Q: The target is acyl carrier protein from Campylobacter, with this sequence: MDLIQKFFDNIGRSDIDKNSKNLLSDGIIDSMDIVSLVAEIEKYYNKPLKSDFIKAEYFENFNTIQQMIMENIK

The starting binder is a nanobody (VHH): EVQLVESGGGLVQPGGSLRLSCAASGFTLSRFDIIGWVRRAPGKGEELVARHELLFNLTYYADSVKGRFTISADISKNTAYLQMNSLRVEDTAVYYCARFSYDKVLRRWVEIWGQGTLVTVSS

Predicted complex (target, then binder):
């Protein structure tokens, strides 16, 4: 949870926190936010995320973003 | 040299069709990119005609072209396209393509624009 918060902070979206839901579905974030977020995740893990695991459904809340990261780094 | 080169413009009669191409050179189009087509008609300002967010294949069209124009991209050919059908005299303009990408080092969105291609719709 703290790590996902750091990623949102780094892209200038400190208004988003662990209690935020339906982020993409409700238009709280957009595809530019998602691209920025992926870039921050790749920087942290020092490797590219696999394109096949980057799906819209993962970008709805902190738990689904964490799930995407866990599945990608396997 | 990093550039976008538009082609496919020309003279066409009302009701006709044209396909504009936007070829990237010196860089590779990415699934994370955003492509835009903007037109400038004589004596008028710029109008965003179409936008394509490649990551999730999301598209936007101006009301003036909706249903007639289709934006697309072929990453394997490093090229974006604008299919223009049912053309009208008011579609006459210089059409520019642009690519927006996120720079990981600068942590900001950066843009590249083409030099434009003229589309003339006239009887």
């Amino acid at each position: 949870m703290d790590l996902i918060q750091k990623f949102f902070d780094n892209i200038g979206r400190s208004d988003i926190d662990k209690n935020s839901k339906n982020l993409l579905s409700d238009g709280i974030i957009d595809s530019m936010d998602i691209v920025s977020l992926v870039a921050e995740i790749e920087k942290y893990y020092n490797k590219p995320l696999k394109s096949d695991f980057i799906k819209a459904e993962y970008f709805e809340n902190f738990n689904t973003i964490q799930q995407m990261i866990m599945e990608n780094i396997k | 040299e990093v550039q976008l080169v538009e082609s496919g413009g020309g003279l066409v009669q009302p009701g006709g069709s044209l396909r504009l191409s936007c070829a990237a050179s010196g860089f590779t189009l990415s699934r994370f990119d955003i492509i835009g087509w903007v037109r400038r008609a004589p004596g008028k300002g710029e109008e965003l005609v179409a936008r394509h967010e490649l990551l999730f294949n999301l598209t936007y069209y101006a009301d003036s072209v909706k249903g007639r124009f289709t934006i697309s991209a072929d990453i394997s050919k490093n090229t974006a396209y604008l299919q223009m059908n049912s053309l009208r005299v008011e579609d006459t303009a210089v059409y520019y393509c642009a690519r927006f990408s996120y720079d990981k080092v600068l942590r900001r969105w950066v843009e590249i624009w083409g030099q434009g291609t003229l589309v003339t719709v006239s009887s």

How does it sit on the target?

A: The structures and binding effects described here are plausible estimates from a structure prediction model, not measurements. Numbering runs sequentially along each chain, rather than by an antibody scheme.

All three binding loops meet a largely helical surface. In CDR1, R31 hydrogen-bonds to target S51 and I54, F32 lies against target V35, V38 and I54, and the binder's I34 touches target M32. In CDR2, E53 hydrogen-bonds to target S31, while L55 and F56 meet the target's own I34. In CDR3, Y102 and W109 cover target M32, V35, S36 and A39, and K104 and R107 form salt bridges with target E42 and E40, respectively.

Q: What does the binder swap L55->V do?

A: Predicted binding is about the same. Leucine touches target I34, whereas valine touches neighbouring V35, apparently trading one hydrophobic contact for another. L55 stays.

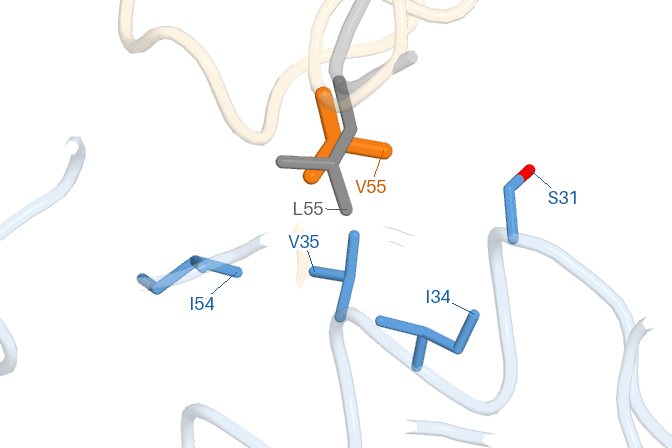
L55->V beside target S31, I34, V35 and I54, with the old side chain gray, the new one orange and target residues blue. Each close-up shows one of several predicted models, with close polar atoms joined by dashes; the text goes by what most predictions agree on, which may be fewer bonds.

Q: And R51->K, also in CDR2?

A: The design comes out level in the prediction. Arginine only grazes target M32 and lysine makes no consistent contact, so little seems to be at stake. The swap is not kept.

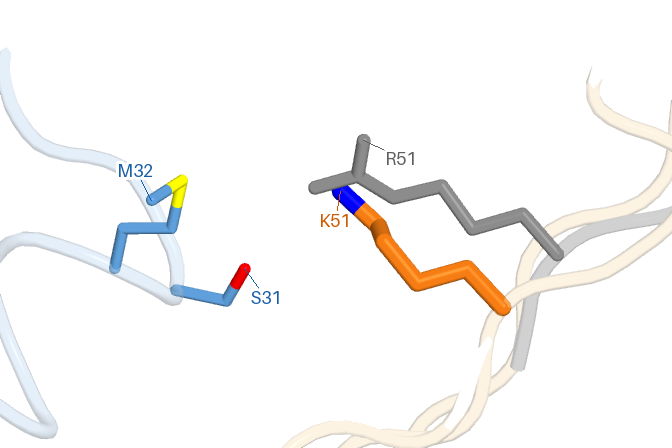
R51->K near target S31 and M32.

Q: What happens with Y102->N in CDR3?

A: It is predicted to weaken binding greatly. Tyrosine rests against target S36 and A39, but with asparagine the binder cannot be reliably placed. The short amide probably cannot cover the helix as the ring does.

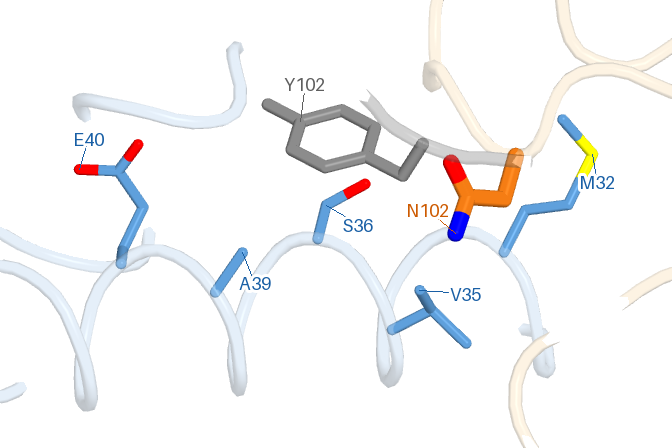
Y102->N laid onto the earlier design's pose, with target S36, A39 and E40.

Q: How about F56->G in CDR2?

A: That design comes out far behind in the prediction. Phenylalanine contacts target I34, K55, A56 and F59, and without it the binding arrangement is uncertain. Glycine has no side chain, so it presumably leaves this largely hydrophobic patch empty.

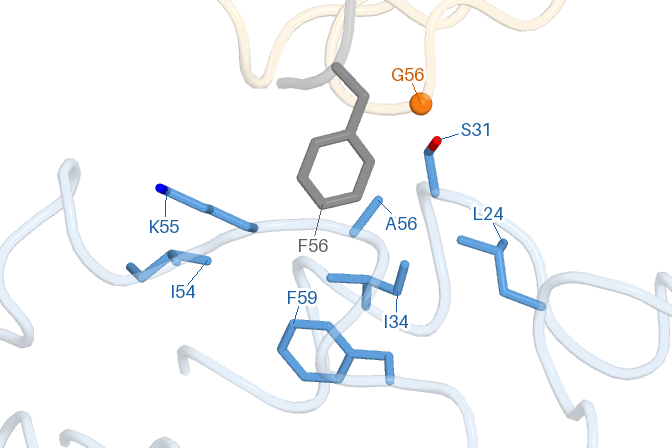
F56->G with target I34, K55, A56 and F59.

Q: What does K104->H do in CDR3?

A: The modelled interaction is about as strong as before. Histidine keeps the contact with target A39 and touches K43, but gives up the E42 salt bridge. Binder W109 gains a hydrogen bond to target S36, while binder R31 loses one to target S51. The changes may cancel out, and K104 stays.

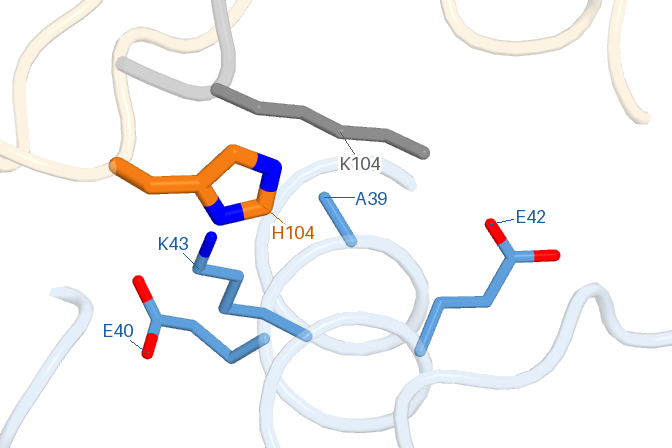
K104->H with target A39, E40, E42 and K43.

Q: And L29->I in CDR1?

A: Predicted binding is essentially unchanged. Neither side chain makes lasting contact with the target, and the starting sequence remains the best design so far.

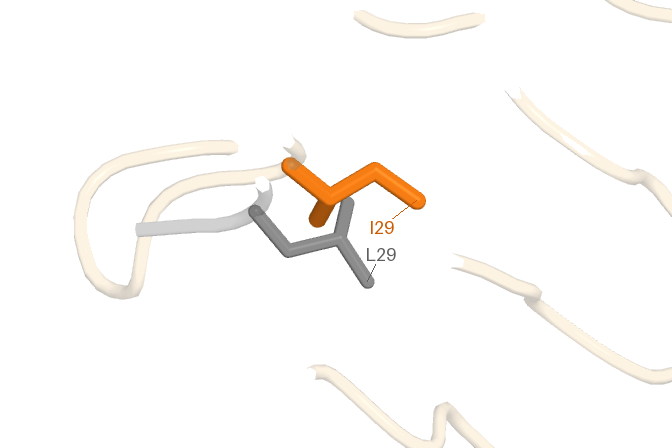
L29->I, with no target residue close enough to draw.

Q: How does F56->P fare?

A: It is predicted to diminish binding sharply. No dependable arrangement replaces the ring's contacts around target I34 and F59. Proline likely reaches too short a distance, and it may also distort the loop.

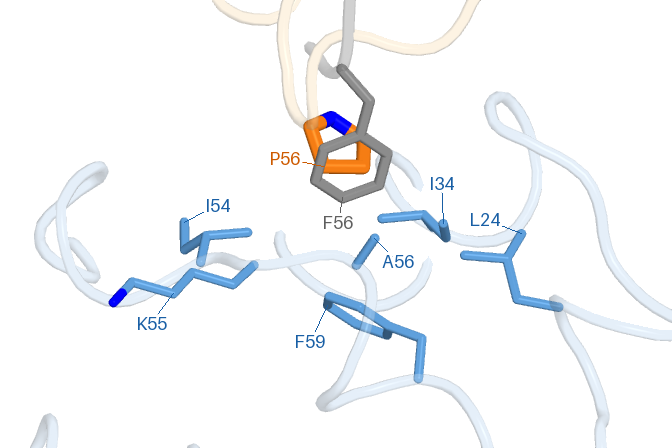
F56->P with target I34, K55, A56 and F59.

Q: What about F56->M?

A: This is predicted to strengthen binding. Methionine keeps all of phenylalanine's partners and adds target I54, suggesting that a long, flexible hydrophobic chain fits the patch more closely. Binder E53 loses its hydrogen bond to target S31 but now touches V35, and binder Y102 and K104 gain contact with target E40 and K43, respectively. This becomes the best design so far.

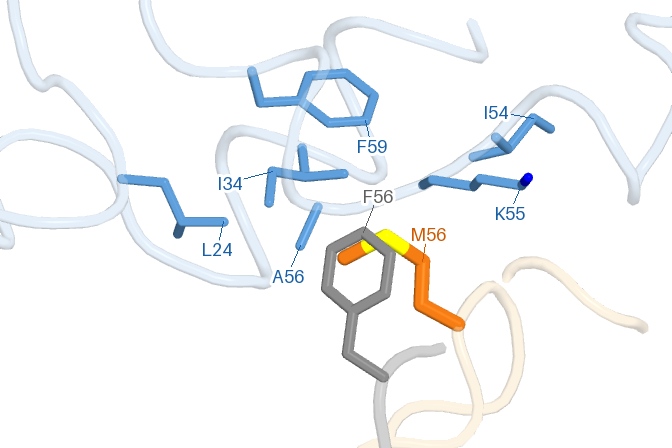
F56->M with target I34, I54, K55, A56 and F59.

Q: With M56 in place, what does R107->K do in CDR3?

A: Predicted binding is weaker. Arginine lies along target N10 and E40 and forms a salt bridge with E40, despite the target's positive K43 nearby. Lysine makes only a hydrogen bond to N10, so positive charge alone seems insufficient.

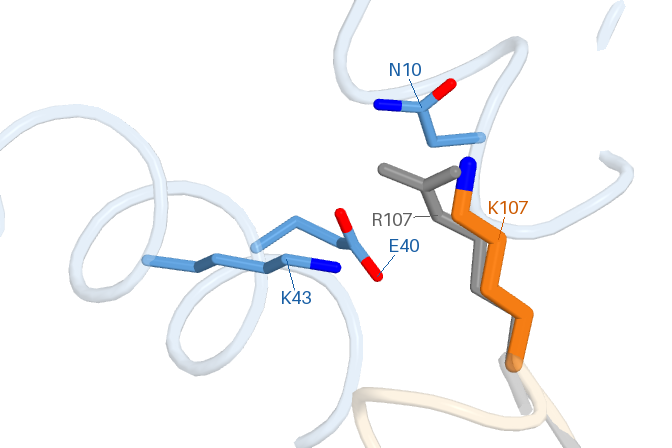
R107->K with target N10, E40 and K43.

Q: And R107->L?

A: The modelled interaction gets much weaker. Leucine merely brushes target N10, E40 and K43, and a new contact between binder F32 and target A39 does not compensate. Leucine can form neither arginine's salt bridge nor lysine's hydrogen bond, which may explain the larger loss. R107 stays.

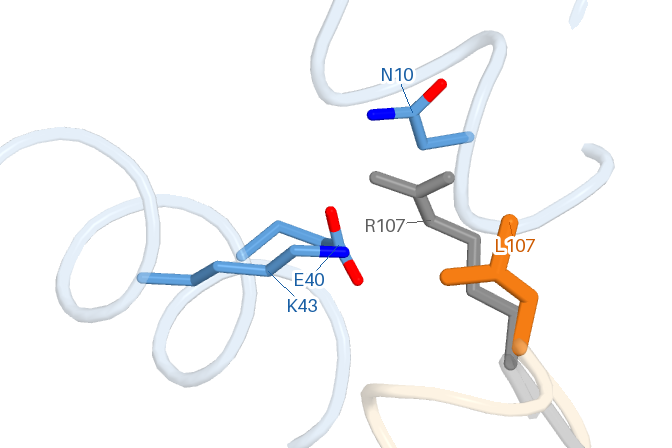
R107->L with target N10, E40 and K43.

Q: What comes of Y102->F?

A: Predicted binding is far weaker. In the best design so far, tyrosine touches target S36, A39 and E40 and hydrogen-bonds to E40. Phenylalanine lacks only the hydroxyl, yet the binder's placement becomes unreliable. Together with the asparagine design, this suggests that the site needs both the ring and its polar tip.

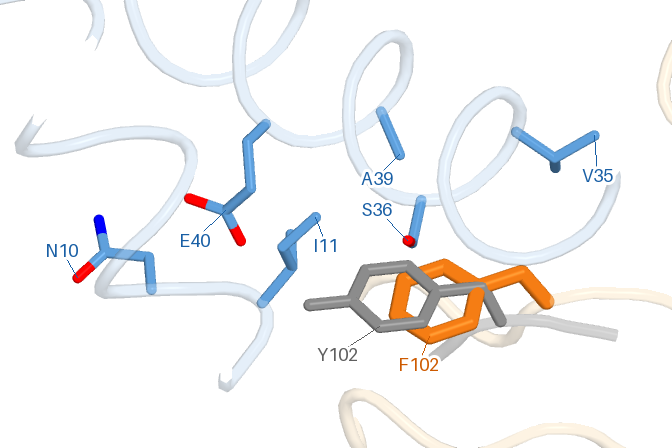
Y102->F with target N10, S36, A39 and E40.

Q: How does L55->R turn out?

A: It falls far behind in the prediction. Leucine now sits against target V35, V38 and I54, while the arginine design has no clear binding position. This hydrophobic surface probably accommodates valine but not a long, charged chain.

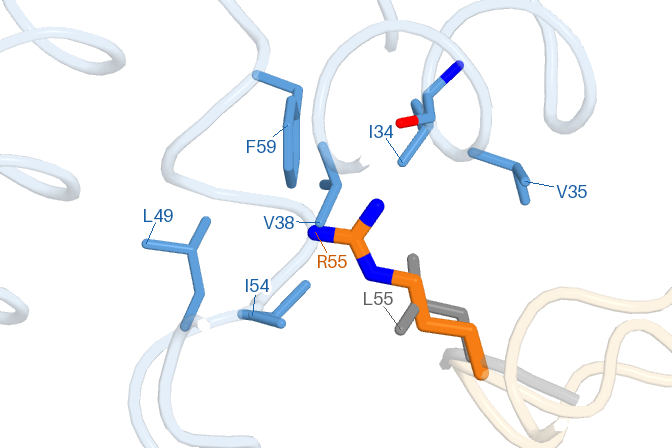
L55->R laid onto the earlier design's pose, with target V35, V38 and I54.

Q: And M56->D?

A: It is predicted to weaken binding severely. Methionine spans target I34, I54, K55, A56 and F59, and with aspartate the complex is poorly defined. Like glycine and proline, aspartate is probably too small, and burying its charge would add a cost.

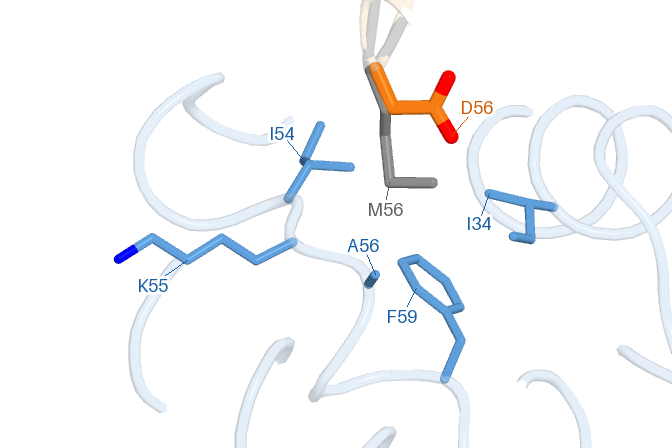
M56->D laid onto the earlier design's pose, with target I34, I54 and F59.

Q: What does F32->L do in CDR1?

A: The swap is predicted to boost binding. At this stage phenylalanine touches target V38 and the charged E42, whereas leucine meets V35, V38 and A39. That nonpolar match appears to outweigh the loss of binder R31's hydrogen bond to target S51. L32 joins M56 in the best design so far.

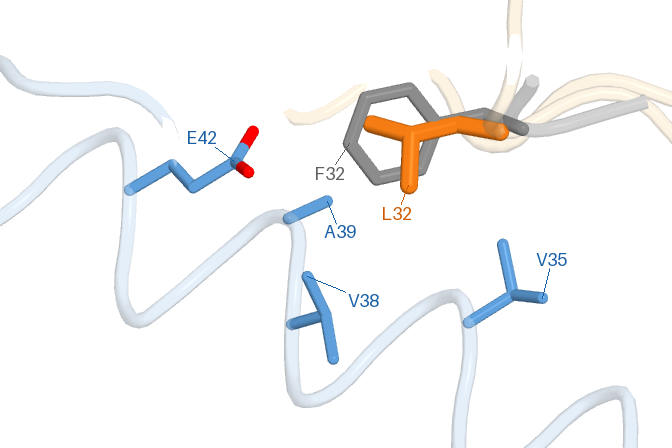
F32->L with target V35, V38, A39 and E42.

Q: What about L32->I?

A: Predicted binding is much weaker. Of leucine's partners, target V35, V38 and A39, isoleucine only skims V35. It branches closer to the backbone than leucine or phenylalanine, which may stop it from settling against the helix.

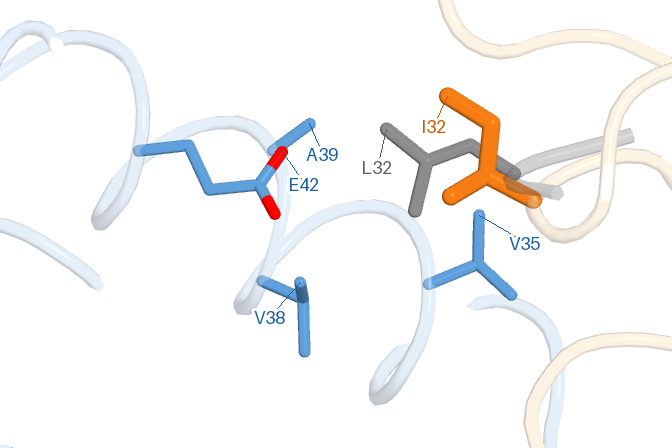
L32->I with target V35, V38, A39 and E42.

Q: How does E53->L fare in CDR2?

A: The design comes out behind in the prediction. Leucine keeps glutamate's contacts with target S31 and V35 and adds target I34, and binder K104 regains its salt bridge with target E42. However, binder R31 loses its own bridge to E42 and its hydrogen bond to the target's L49 backbone, and binder L32 loses target V35. The local gain seems to come at CDR1's expense.

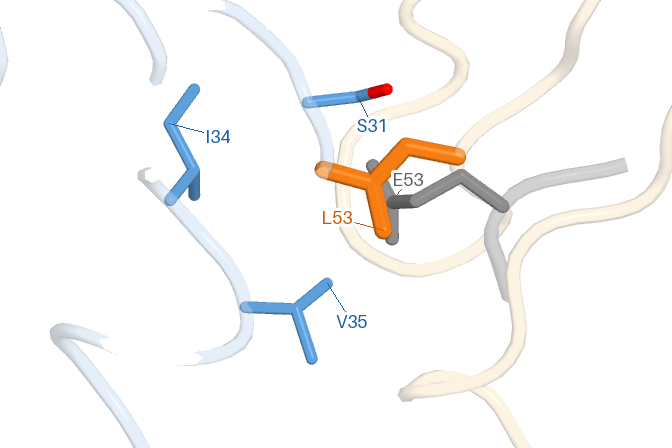
E53->L with target S31, I34 and V35.

Q: And E53->H?

A: It is predicted to diminish binding. Histidine also touches target S31 and V35, adding a hydrogen bond to the S31 backbone. But binder L32 again loses V35, and binder M56 loses target I34 and I54. Both replacements may unsettle neighbouring contacts, and E53 stays.

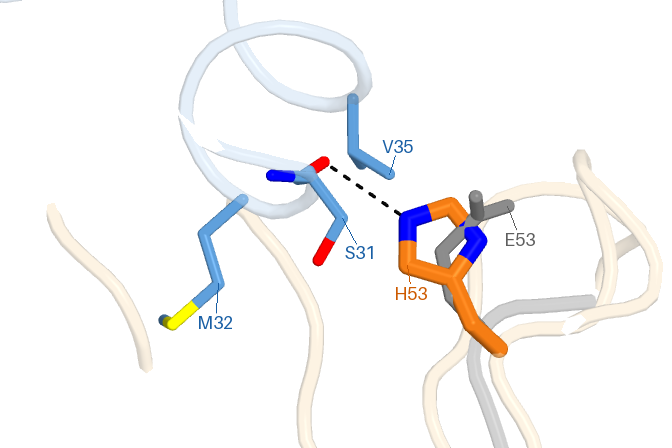
E53->H with target S31, M32 and V35.

Q: What happens with V105->L in CDR3?

A: Predicted binding hardly changes. Either side chain makes only glancing contact with target K43, so the extra carbon apparently has little to do. V105 is retained.

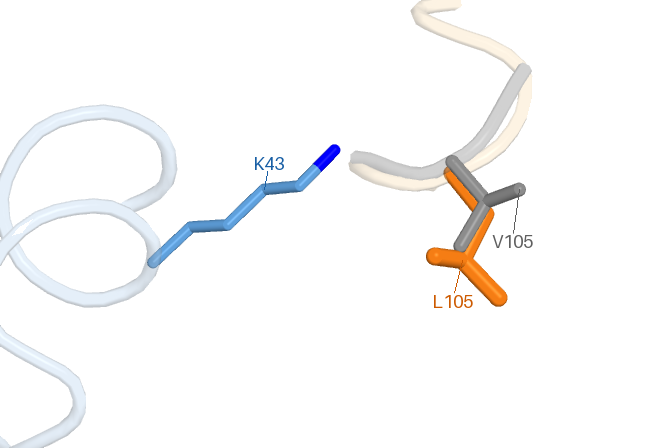
V105->L beside target K43.

Q: What about K104->L?

A: The modelled interaction gets stronger. Lysine touches target K43 and hydrogen-bonds to it through the backbone, while leucine lies across target A39, E40 and K43. Binder Y102 gains a hydrogen bond to the target's N10 backbone, although binder M56 loses target I34. Leucine may cover this helix better than lysine or histidine does, and the swap is kept.

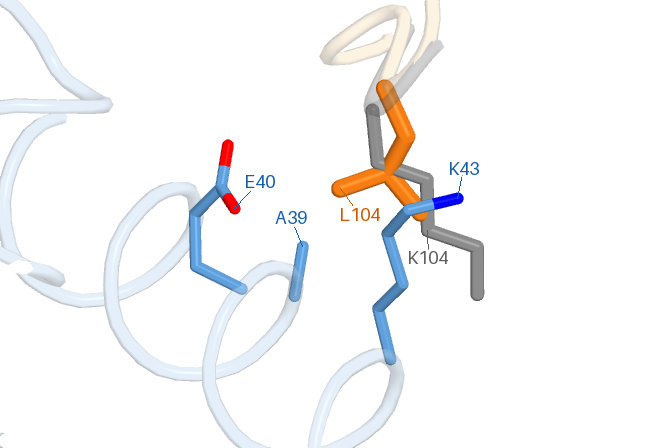
K104->L with target A39, E40 and K43.

Q: Which design is best overall?

A: The one combining F32->L, F56->M and K104->L comes out far ahead of the start in the prediction, with a confidently modelled interface. Its sequence is: EVQLVESGGGLVQPGGSLRLSCAASGFTLSRLDIIGWVRRAPGKGEELVARHELLMNLTYYADSVKGRFTISADISKNTAYLQMNSLRVEDTAVYYCARFSYDLVLRRWVEIWGQGTLVTVSS

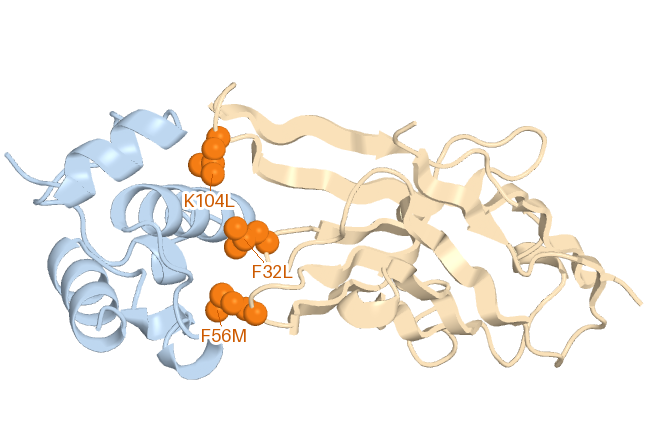
The final complex, with the target pale blue, the binder pale orange and side chains that differ from the start as orange spheres.

Q: So what does this target want from a binder?

A: The predictions favor well-fitted hydrophobic side chains: binder L32 against target V35 and A39, binder L55 against target V35, V38 and I54, binder M56 against target I54, K55 and A56, and binder L104 across target A39, E40 and K43.

They also favor specific polar partners for target N10 and E40, namely tyrosine with its hydroxyl at binder position 102 and arginine at 107. Binder R31 bonds to target E42 and L49, and binder W109 covers target M32, V35 and S36, though no swap tests either.

The predictions argue against charge at binder positions 55 and 56, small residues at 56, isoleucine at 32, and replacing Y102 or R107 even with close relatives. They also favor keeping binder E53 over leucine or histidine, whose added contacts come with losses elsewhere in the interface.